# Side-chain changes at the interface of a cyclophilin minibinder

The target was cyclophilin from *Oceanospirillum sediminis*.

Target sequence: MYHIQIALGDQIILAQLENNATSRDFIALLPLDIELSDYALTEKVTDLPVKLSTAGAPNGFDPGPGDITYYAPWGNLAIFYRDFSYSRGLINLGKITQGAEHLSFSGNKHARIEQIK

Starting binder sequence: GPEERARFEAVLAYFAGVIDNLGEPMDFLAGLDDPEVERLHGVFRRLAERLKAIRADRERFTLAEARAAYRLLKEFKFDLRSYFVRKGLADR

All structures and binding outcomes described here were predicted by computation, and none came from an assay.

## The terminal loop and helix 3

The first trial changed Asp91→Ala in the binder's terminal loop, where the aspartate had rested against target Ser87 and hydrogen-bonded to the backbone of Arg88. The variant was likely a poorer binder than the starting design, which remained the current lead. Alanine made no lasting contact, and binder Tyr14 lost its hydrogen bond to the backbone of target Asp33. This loop position may suit a polar side chain better than a methyl group.

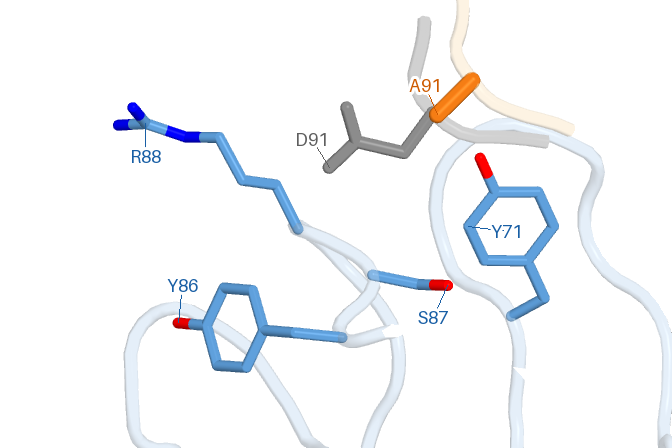
Asp91→Ala near target Tyr86, Ser87 and Arg88, with the old side chain in gray, the new one in orange and target residues in blue. Each close-up shows one of several predicted models, with close polar atoms joined by dashes; the text goes by what most predictions agree on, which may be fewer bonds.

Trial 2 introduced Arg81→Met in helix 3. The arginine had lain against target Tyr39, Tyr71 and Trp74 and hydrogen-bonded to Asn76. The change was expected to leave the complex about as strong as before and was not retained. Methionine still packed against Tyr39 and Trp74, while binder Lys77 took over the bond to Asn76, which may have offset the loss.

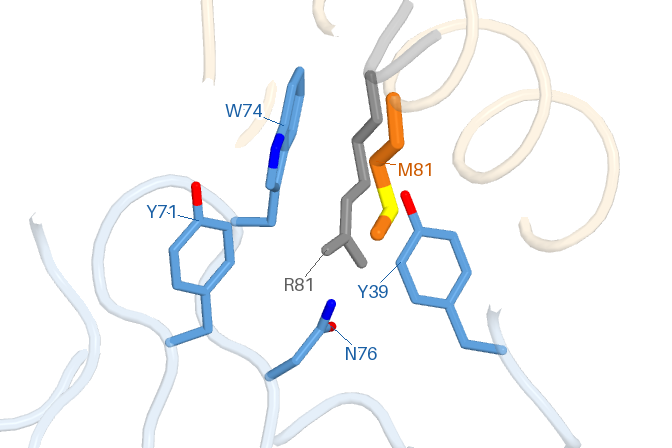
Arg81→Met among target Tyr39, Tyr71, Trp74 and Asn76.

Trial 3 replaced the same arginine, in its aromatic surroundings, through Arg81→Lys. This was predicted to make the binder far less sticky toward the target, and it was discarded. No reliable binding arrangement emerged. Since uncharged methionine had been tolerated, lysine's compact charge may have been harder to accommodate among these rings than arginine's flat, delocalized one.

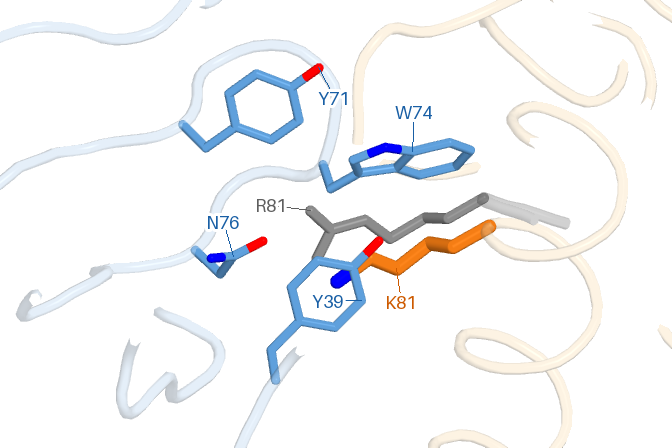
Arg81→Lys beside target Tyr39, Tyr71, Trp74 and Asn76.

In trial 4, Lys74→Tyr replaced a helix 3 residue that had formed a salt bridge with target Glu35. Predicted affinity fell far below that of the current lead, which was kept. The variant could not be placed on the target with confidence. Tyrosine cannot supply the complementary charge, and its rigid ring may also have fitted poorly.

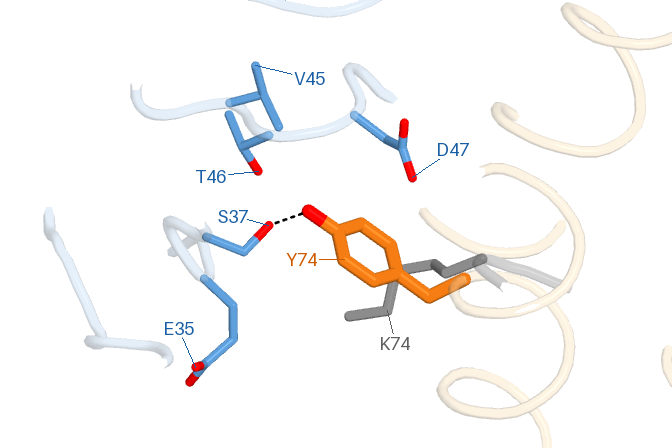
Lys74→Tyr near target Glu35, Thr46 and Asp47.

Trial 5 made the change Leu80→Phe, at a helix 3 position that had packed against target Trp74. The computed effect on binding was strongly unfavorable, and leucine stayed. The complex had no well-defined geometry. Both side chains are hydrophobic, so the larger, flatter ring was a plausible source of crowding.

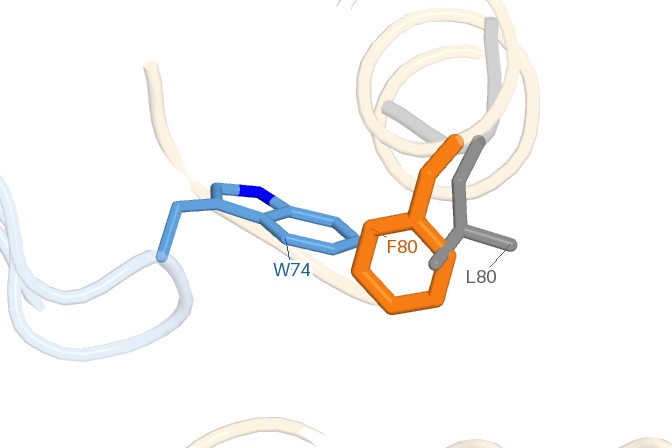
Leu80→Phe beside target Trp74, with the variant overlaid on the earlier design's pose.

## Helix 1 and the target loop around Pro49

Trial 6 changed Glu24→Ala in helix 1, where the glutamate had only grazed target Lys51. The variant was likely a poorer binder than the current lead and was dropped. Alanine had no persistent contact, and the bond from binder Tyr14 to the target Asp33 backbone disappeared. A loose attraction to Lys51 may have been lost, although so faint a contact offered little explanation.

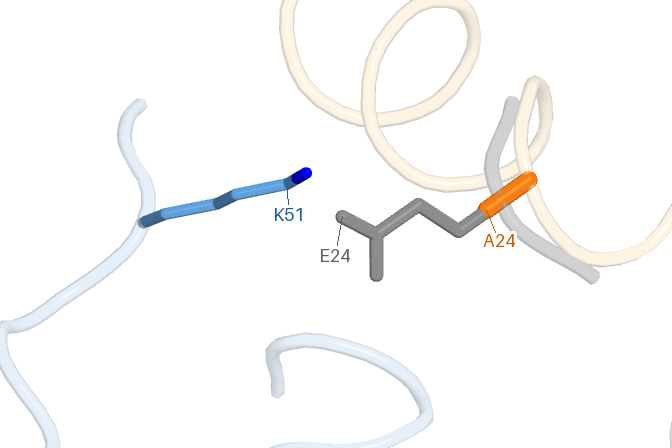
Glu24→Ala opposite target Lys51.

Trial 7 introduced Gly17→Asn at a helix 1 position that had scarcely reached target Leu48 and Pro49. The change was expected to strengthen the complex, and this variant became the current lead. Asparagine hydrogen-bonded to the backbone of Leu48 and Val50 and packed against Pro49 and Val50. Binder Tyr14 meanwhile gave up its bond to target Asp33 and gained contact with Ile34. The amide probably helped by filling a gap and pairing with exposed backbone groups in the target loop.

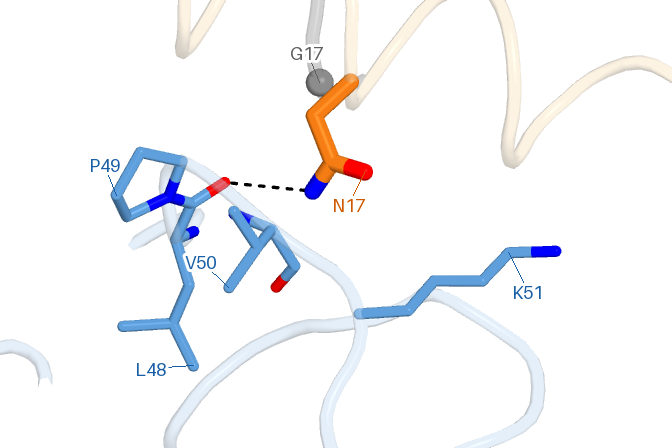
Gly17→Asn against target Leu48, Pro49, Val50 and Lys51.

## Positions along both helices

Trial 8, on the Asn17 background, changed Phe78→Met in helix 3, where the ring had leaned on target Tyr39. The binder was predicted to be about as sticky as before, so phenylalanine was kept. Methionine preserved the contact, suggesting that nonpolar surface mattered here more than aromatic character.

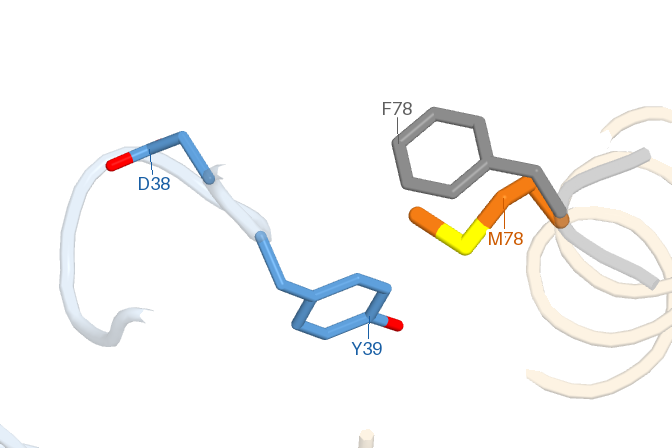
Phe78→Met next to target Asp38 and Tyr39.

In trial 9, Asp20→Leu replaced a helix 1 residue in marginal contact with target Lys51. Predicted affinity roughly matched that of the current lead, which stood. Leucine found no steady partner, and binder Tyr14 lost contact with target Ile34. Position 20 appeared to contribute little to the interface.

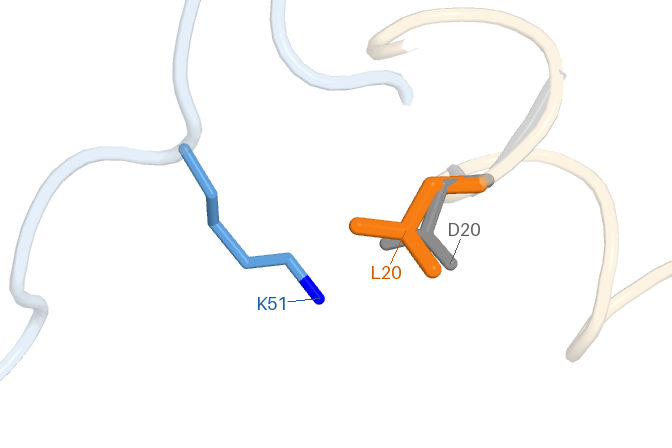
Asp20→Leu near target Lys51.

Trial 10 combined Asn17→Leu, Leu80→Val and Val85→Met. Asn17 had bonded to the target's Leu48 and Val50 backbone, Leu80 had packed against target Trp74, and Val85 in helix 3 had just brushed target Tyr39. The computed effect was strongly unfavorable, and the set was rejected. No dependable pose was obtained. Leucine cannot make the amide's hydrogen bonds, and valine has less reach than leucine, but the loss could not be assigned to any one change.

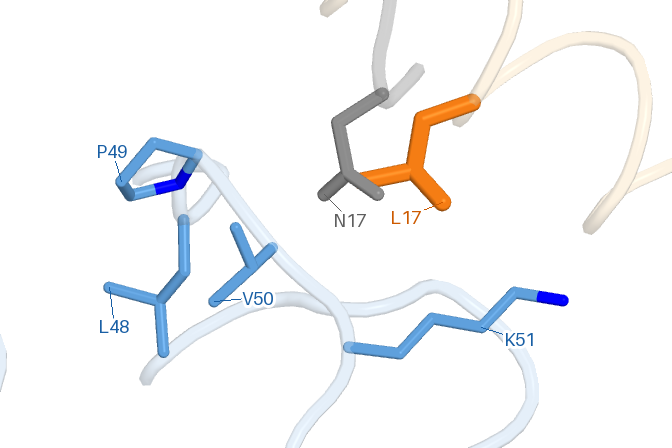
Asn17→Leu beside target Leu48, Pro49, Val50 and Lys51.

## Around target Trp74 and Asp47

Trial 11 changed Lys77→Gln in helix 3. The lysine had formed a salt bridge with target Asp47, hydrogen-bonded to the backbone of Trp74 and packed against that residue. The variant was likely a much poorer binder than the current lead and was set aside. Glutamine only skimmed Asp47 and Trp74, and binder Arg81 lost its bond to target Asn76. Linking these target residues seemed to require lysine's length and positive charge.

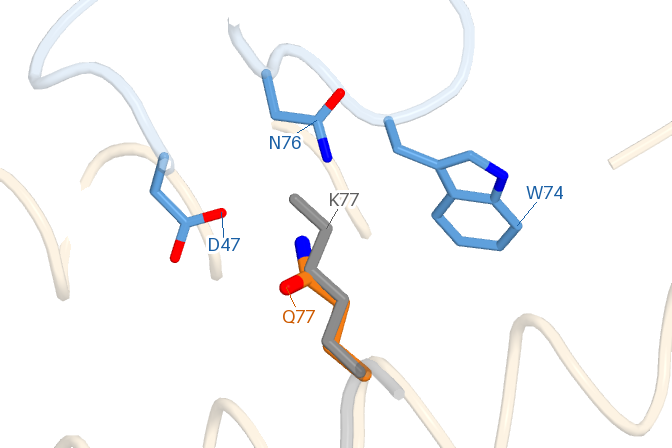
Lys77→Gln near target Asp47, Trp74 and Asn76.

Trial 12 introduced Pro25→Arg in helix 1, where proline had rested on target Trp74. This was expected to strengthen the complex greatly, and the variant became the current lead. Arginine kept the Trp74 contact and added a hydrogen bond to the backbone of target Pro73. Binder Asn21 also bonded to that backbone and packed against Trp74, while binder Glu24 formed a salt bridge with target Lys51. Besides supplying a long hydrogen-bond donor, the change may have let the helix settle closer by removing a proline.

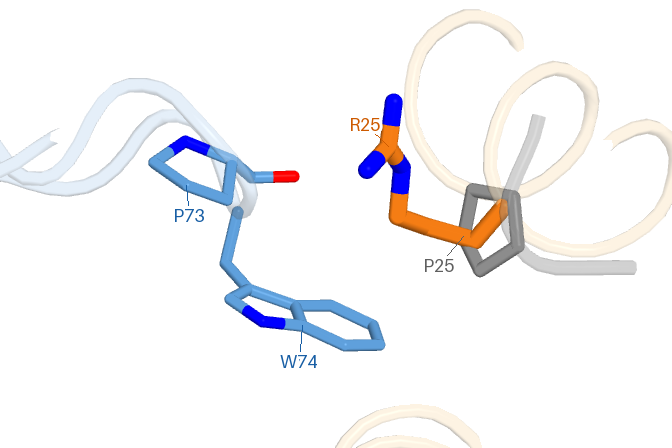
Pro25→Arg against target Pro73 and Trp74.

Trial 13, now with Asn17 and Arg25 in place, made the change Asp20→Ser. The aspartate had no regular target contact in this design. The binder was predicted to be neither appreciably more nor less sticky, and the change was not adopted. Serine likewise stayed clear of the target, consistent with the earlier tolerance of leucine.

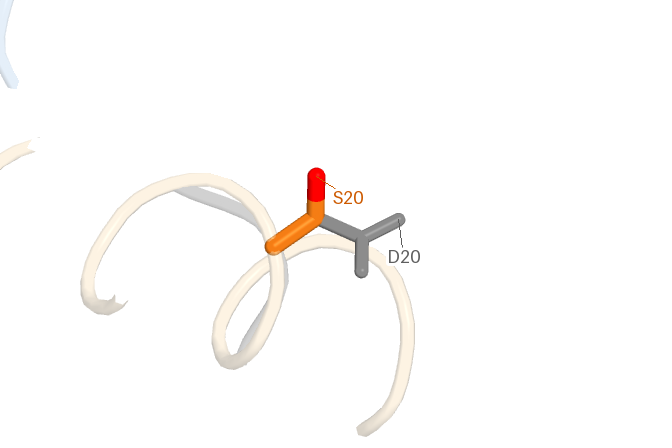
Asp20→Ser, with no target residue near enough to be drawn.

Trial 14 combined Tyr14→Phe, Val18→Asn and Asp91→Asn. In helix 1, Tyr14 had packed against target Ile34, Asp47, Leu48 and Pro49, and Val18 against Asp47. Asp91 had touched target Ser87 and engaged Arg88 through a salt bridge and a backbone hydrogen bond. Predicted affinity decreased, and the current lead was kept. Phe14 and Asn18 preserved their predecessors' packing, whereas Asn91 bonded instead to the backbone of target Tyr86. Asparagine may have been too polar for position 18, but this was not tested alone.

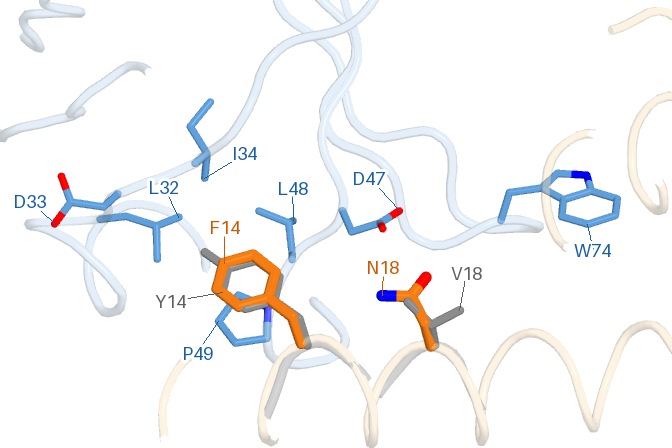
Tyr14→Phe and Val18→Asn near target Ile34, Asp47, Leu48 and Pro49.

Trial 15 combined Val18→Glu, Leu22→Lys and Tyr70→Phe. Val18 had touched target Asp47, Leu22 in helix 1 had packed against target Trp74, and Tyr70 in helix 3 had hydrogen-bonded to Asp47. The computed effect was strongly unfavorable, and none was carried forward. The binding mode became uncertain. Possible causes were repulsion between binder Glu18 and Asp47, a charge pressed against Trp74 and the missing tyrosine hydroxyl, but the trial could not separate them.

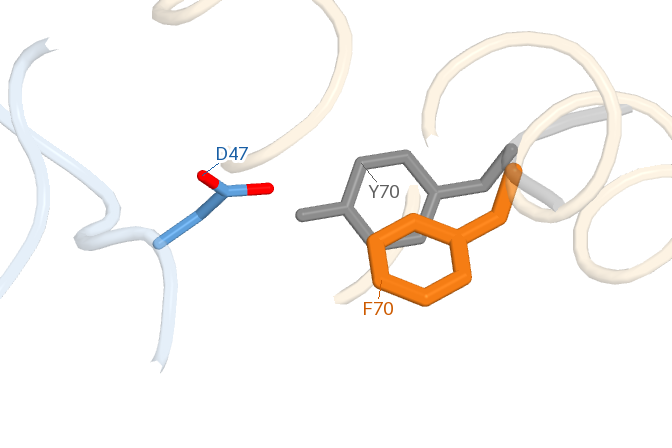
Tyr70→Phe beside target Asp47, with the variant overlaid on the earlier design's pose.

## The flanking positions and the patch at target Tyr39

Trial 16 combined Tyr14→Phe, Phe28→Glu and Asp91→Asn. Tyr14 had covered the patch around target Ile34 and Pro49, Asp91 had engaged target Ser87 and Arg88, and Phe28 in helix 1 had made no sustained contact. The variant was likely a better binder and became the current lead. Phe14 retained its packing, neither Glu28 nor Asn91 held a target contact, and binder Arg92 lost a hydrogen bond to target Thr42. These contacts did not explain the gain. The contrast with trial 14 suggested that Glu28 helped, that Asn18 had hurt, or both.

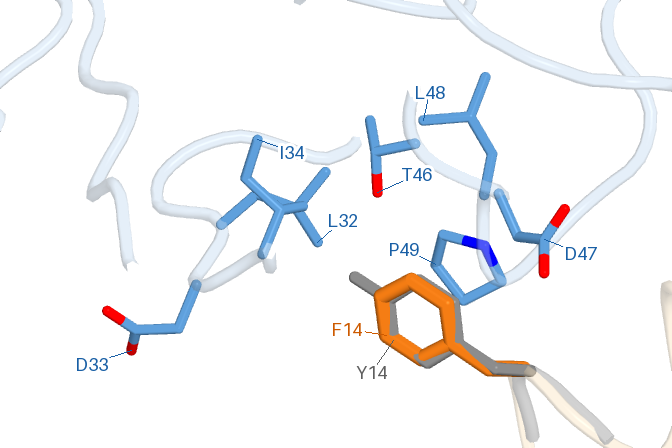
Tyr14→Phe against target Ile34, Asp47, Leu48 and Pro49.

Trial 17 introduced Arg81→Ile. In the current lead, this arginine had hydrogen-bonded to target Tyr39 and packed against Tyr39, Tyr71 and Trp74. The change was expected to leave the complex about equally strong, so arginine stayed. Like methionine, isoleucine packed against Tyr39 and Trp74, and binder Lys77 bonded to target Asn76. Binder Phe14 gained contact with target Leu32, and the backbone of binder Arg92 switched its bond from target Tyr39 to Tyr71. Nonpolar packing again seemed sufficient at position 81.

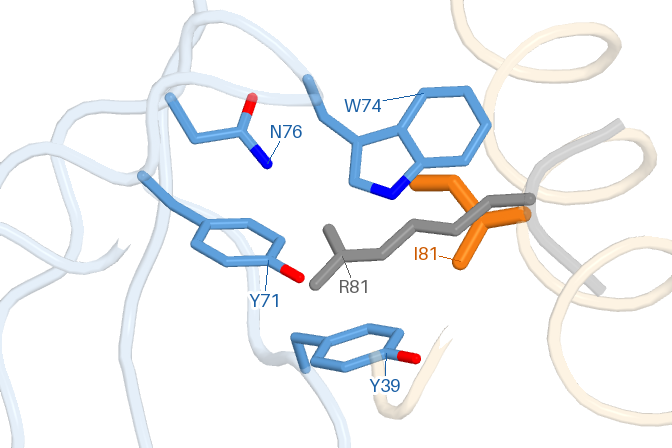
Arg81→Ile among target Tyr39, Tyr71, Trp74 and Asn76.

## What the target favored

The best design overall came from trial 16 and carried Tyr14→Phe, Gly17→Asn, Pro25→Arg, Phe28→Glu and Asp91→Asn. It was predicted to bind far better than the starting design, with a confidently modelled interface.

Final binder sequence: GPEERARFEAVLAFFANVIDNLGERMDELAGLDDPEVERLHGVFRRLAERLKAIRADRERFTLAEARAAYRLLKEFKFDLRSYFVRKGLANR

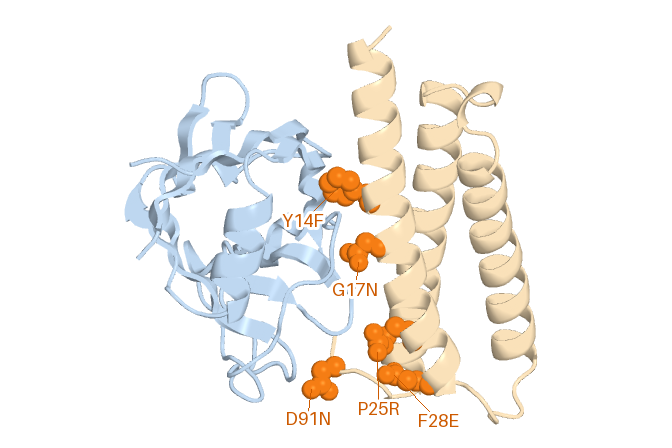
The final complex, with the target in pale blue, the binder in pale orange and side chains that differ from the start as orange spheres.

The predictions favored a binder that surrounded target Trp74, using Asn21, Leu22 and Arg25 from helix 1 and Lys77, Leu80, Arg81 and Phe84 from helix 3. They also favored side chains that could hydrogen-bond to the target's loop backbone, notably Asn17 along Leu48 to Lys51 and Arg25 at Pro73. Complementary charges ran through the modelled interface, with binder Lys74 meeting target Glu35, Lys77 meeting Asp47 and Glu24 meeting Lys51. Binder Tyr70 also bonded to Asp47, an aromatic ring at position 14 covered the patch at target Ile34 and Pro49, and binder Arg92 paired with target Glu43 amid aromatic residues, although these roles were not tested in isolation.

Binder position 20 was permissive, position 78 accepted phenylalanine or methionine, and position 81 accepted arginine, methionine or isoleucine. The predictions argued against lysine at 81, phenylalanine at 80, alanine at 24 or 91 and, less certainly, polar or charged replacements at 18 and 22. They also argued strongly against exchanging the binder's Lys74 for tyrosine or its Lys77 for glutamine, either of which left a target carboxylate without its positive partner.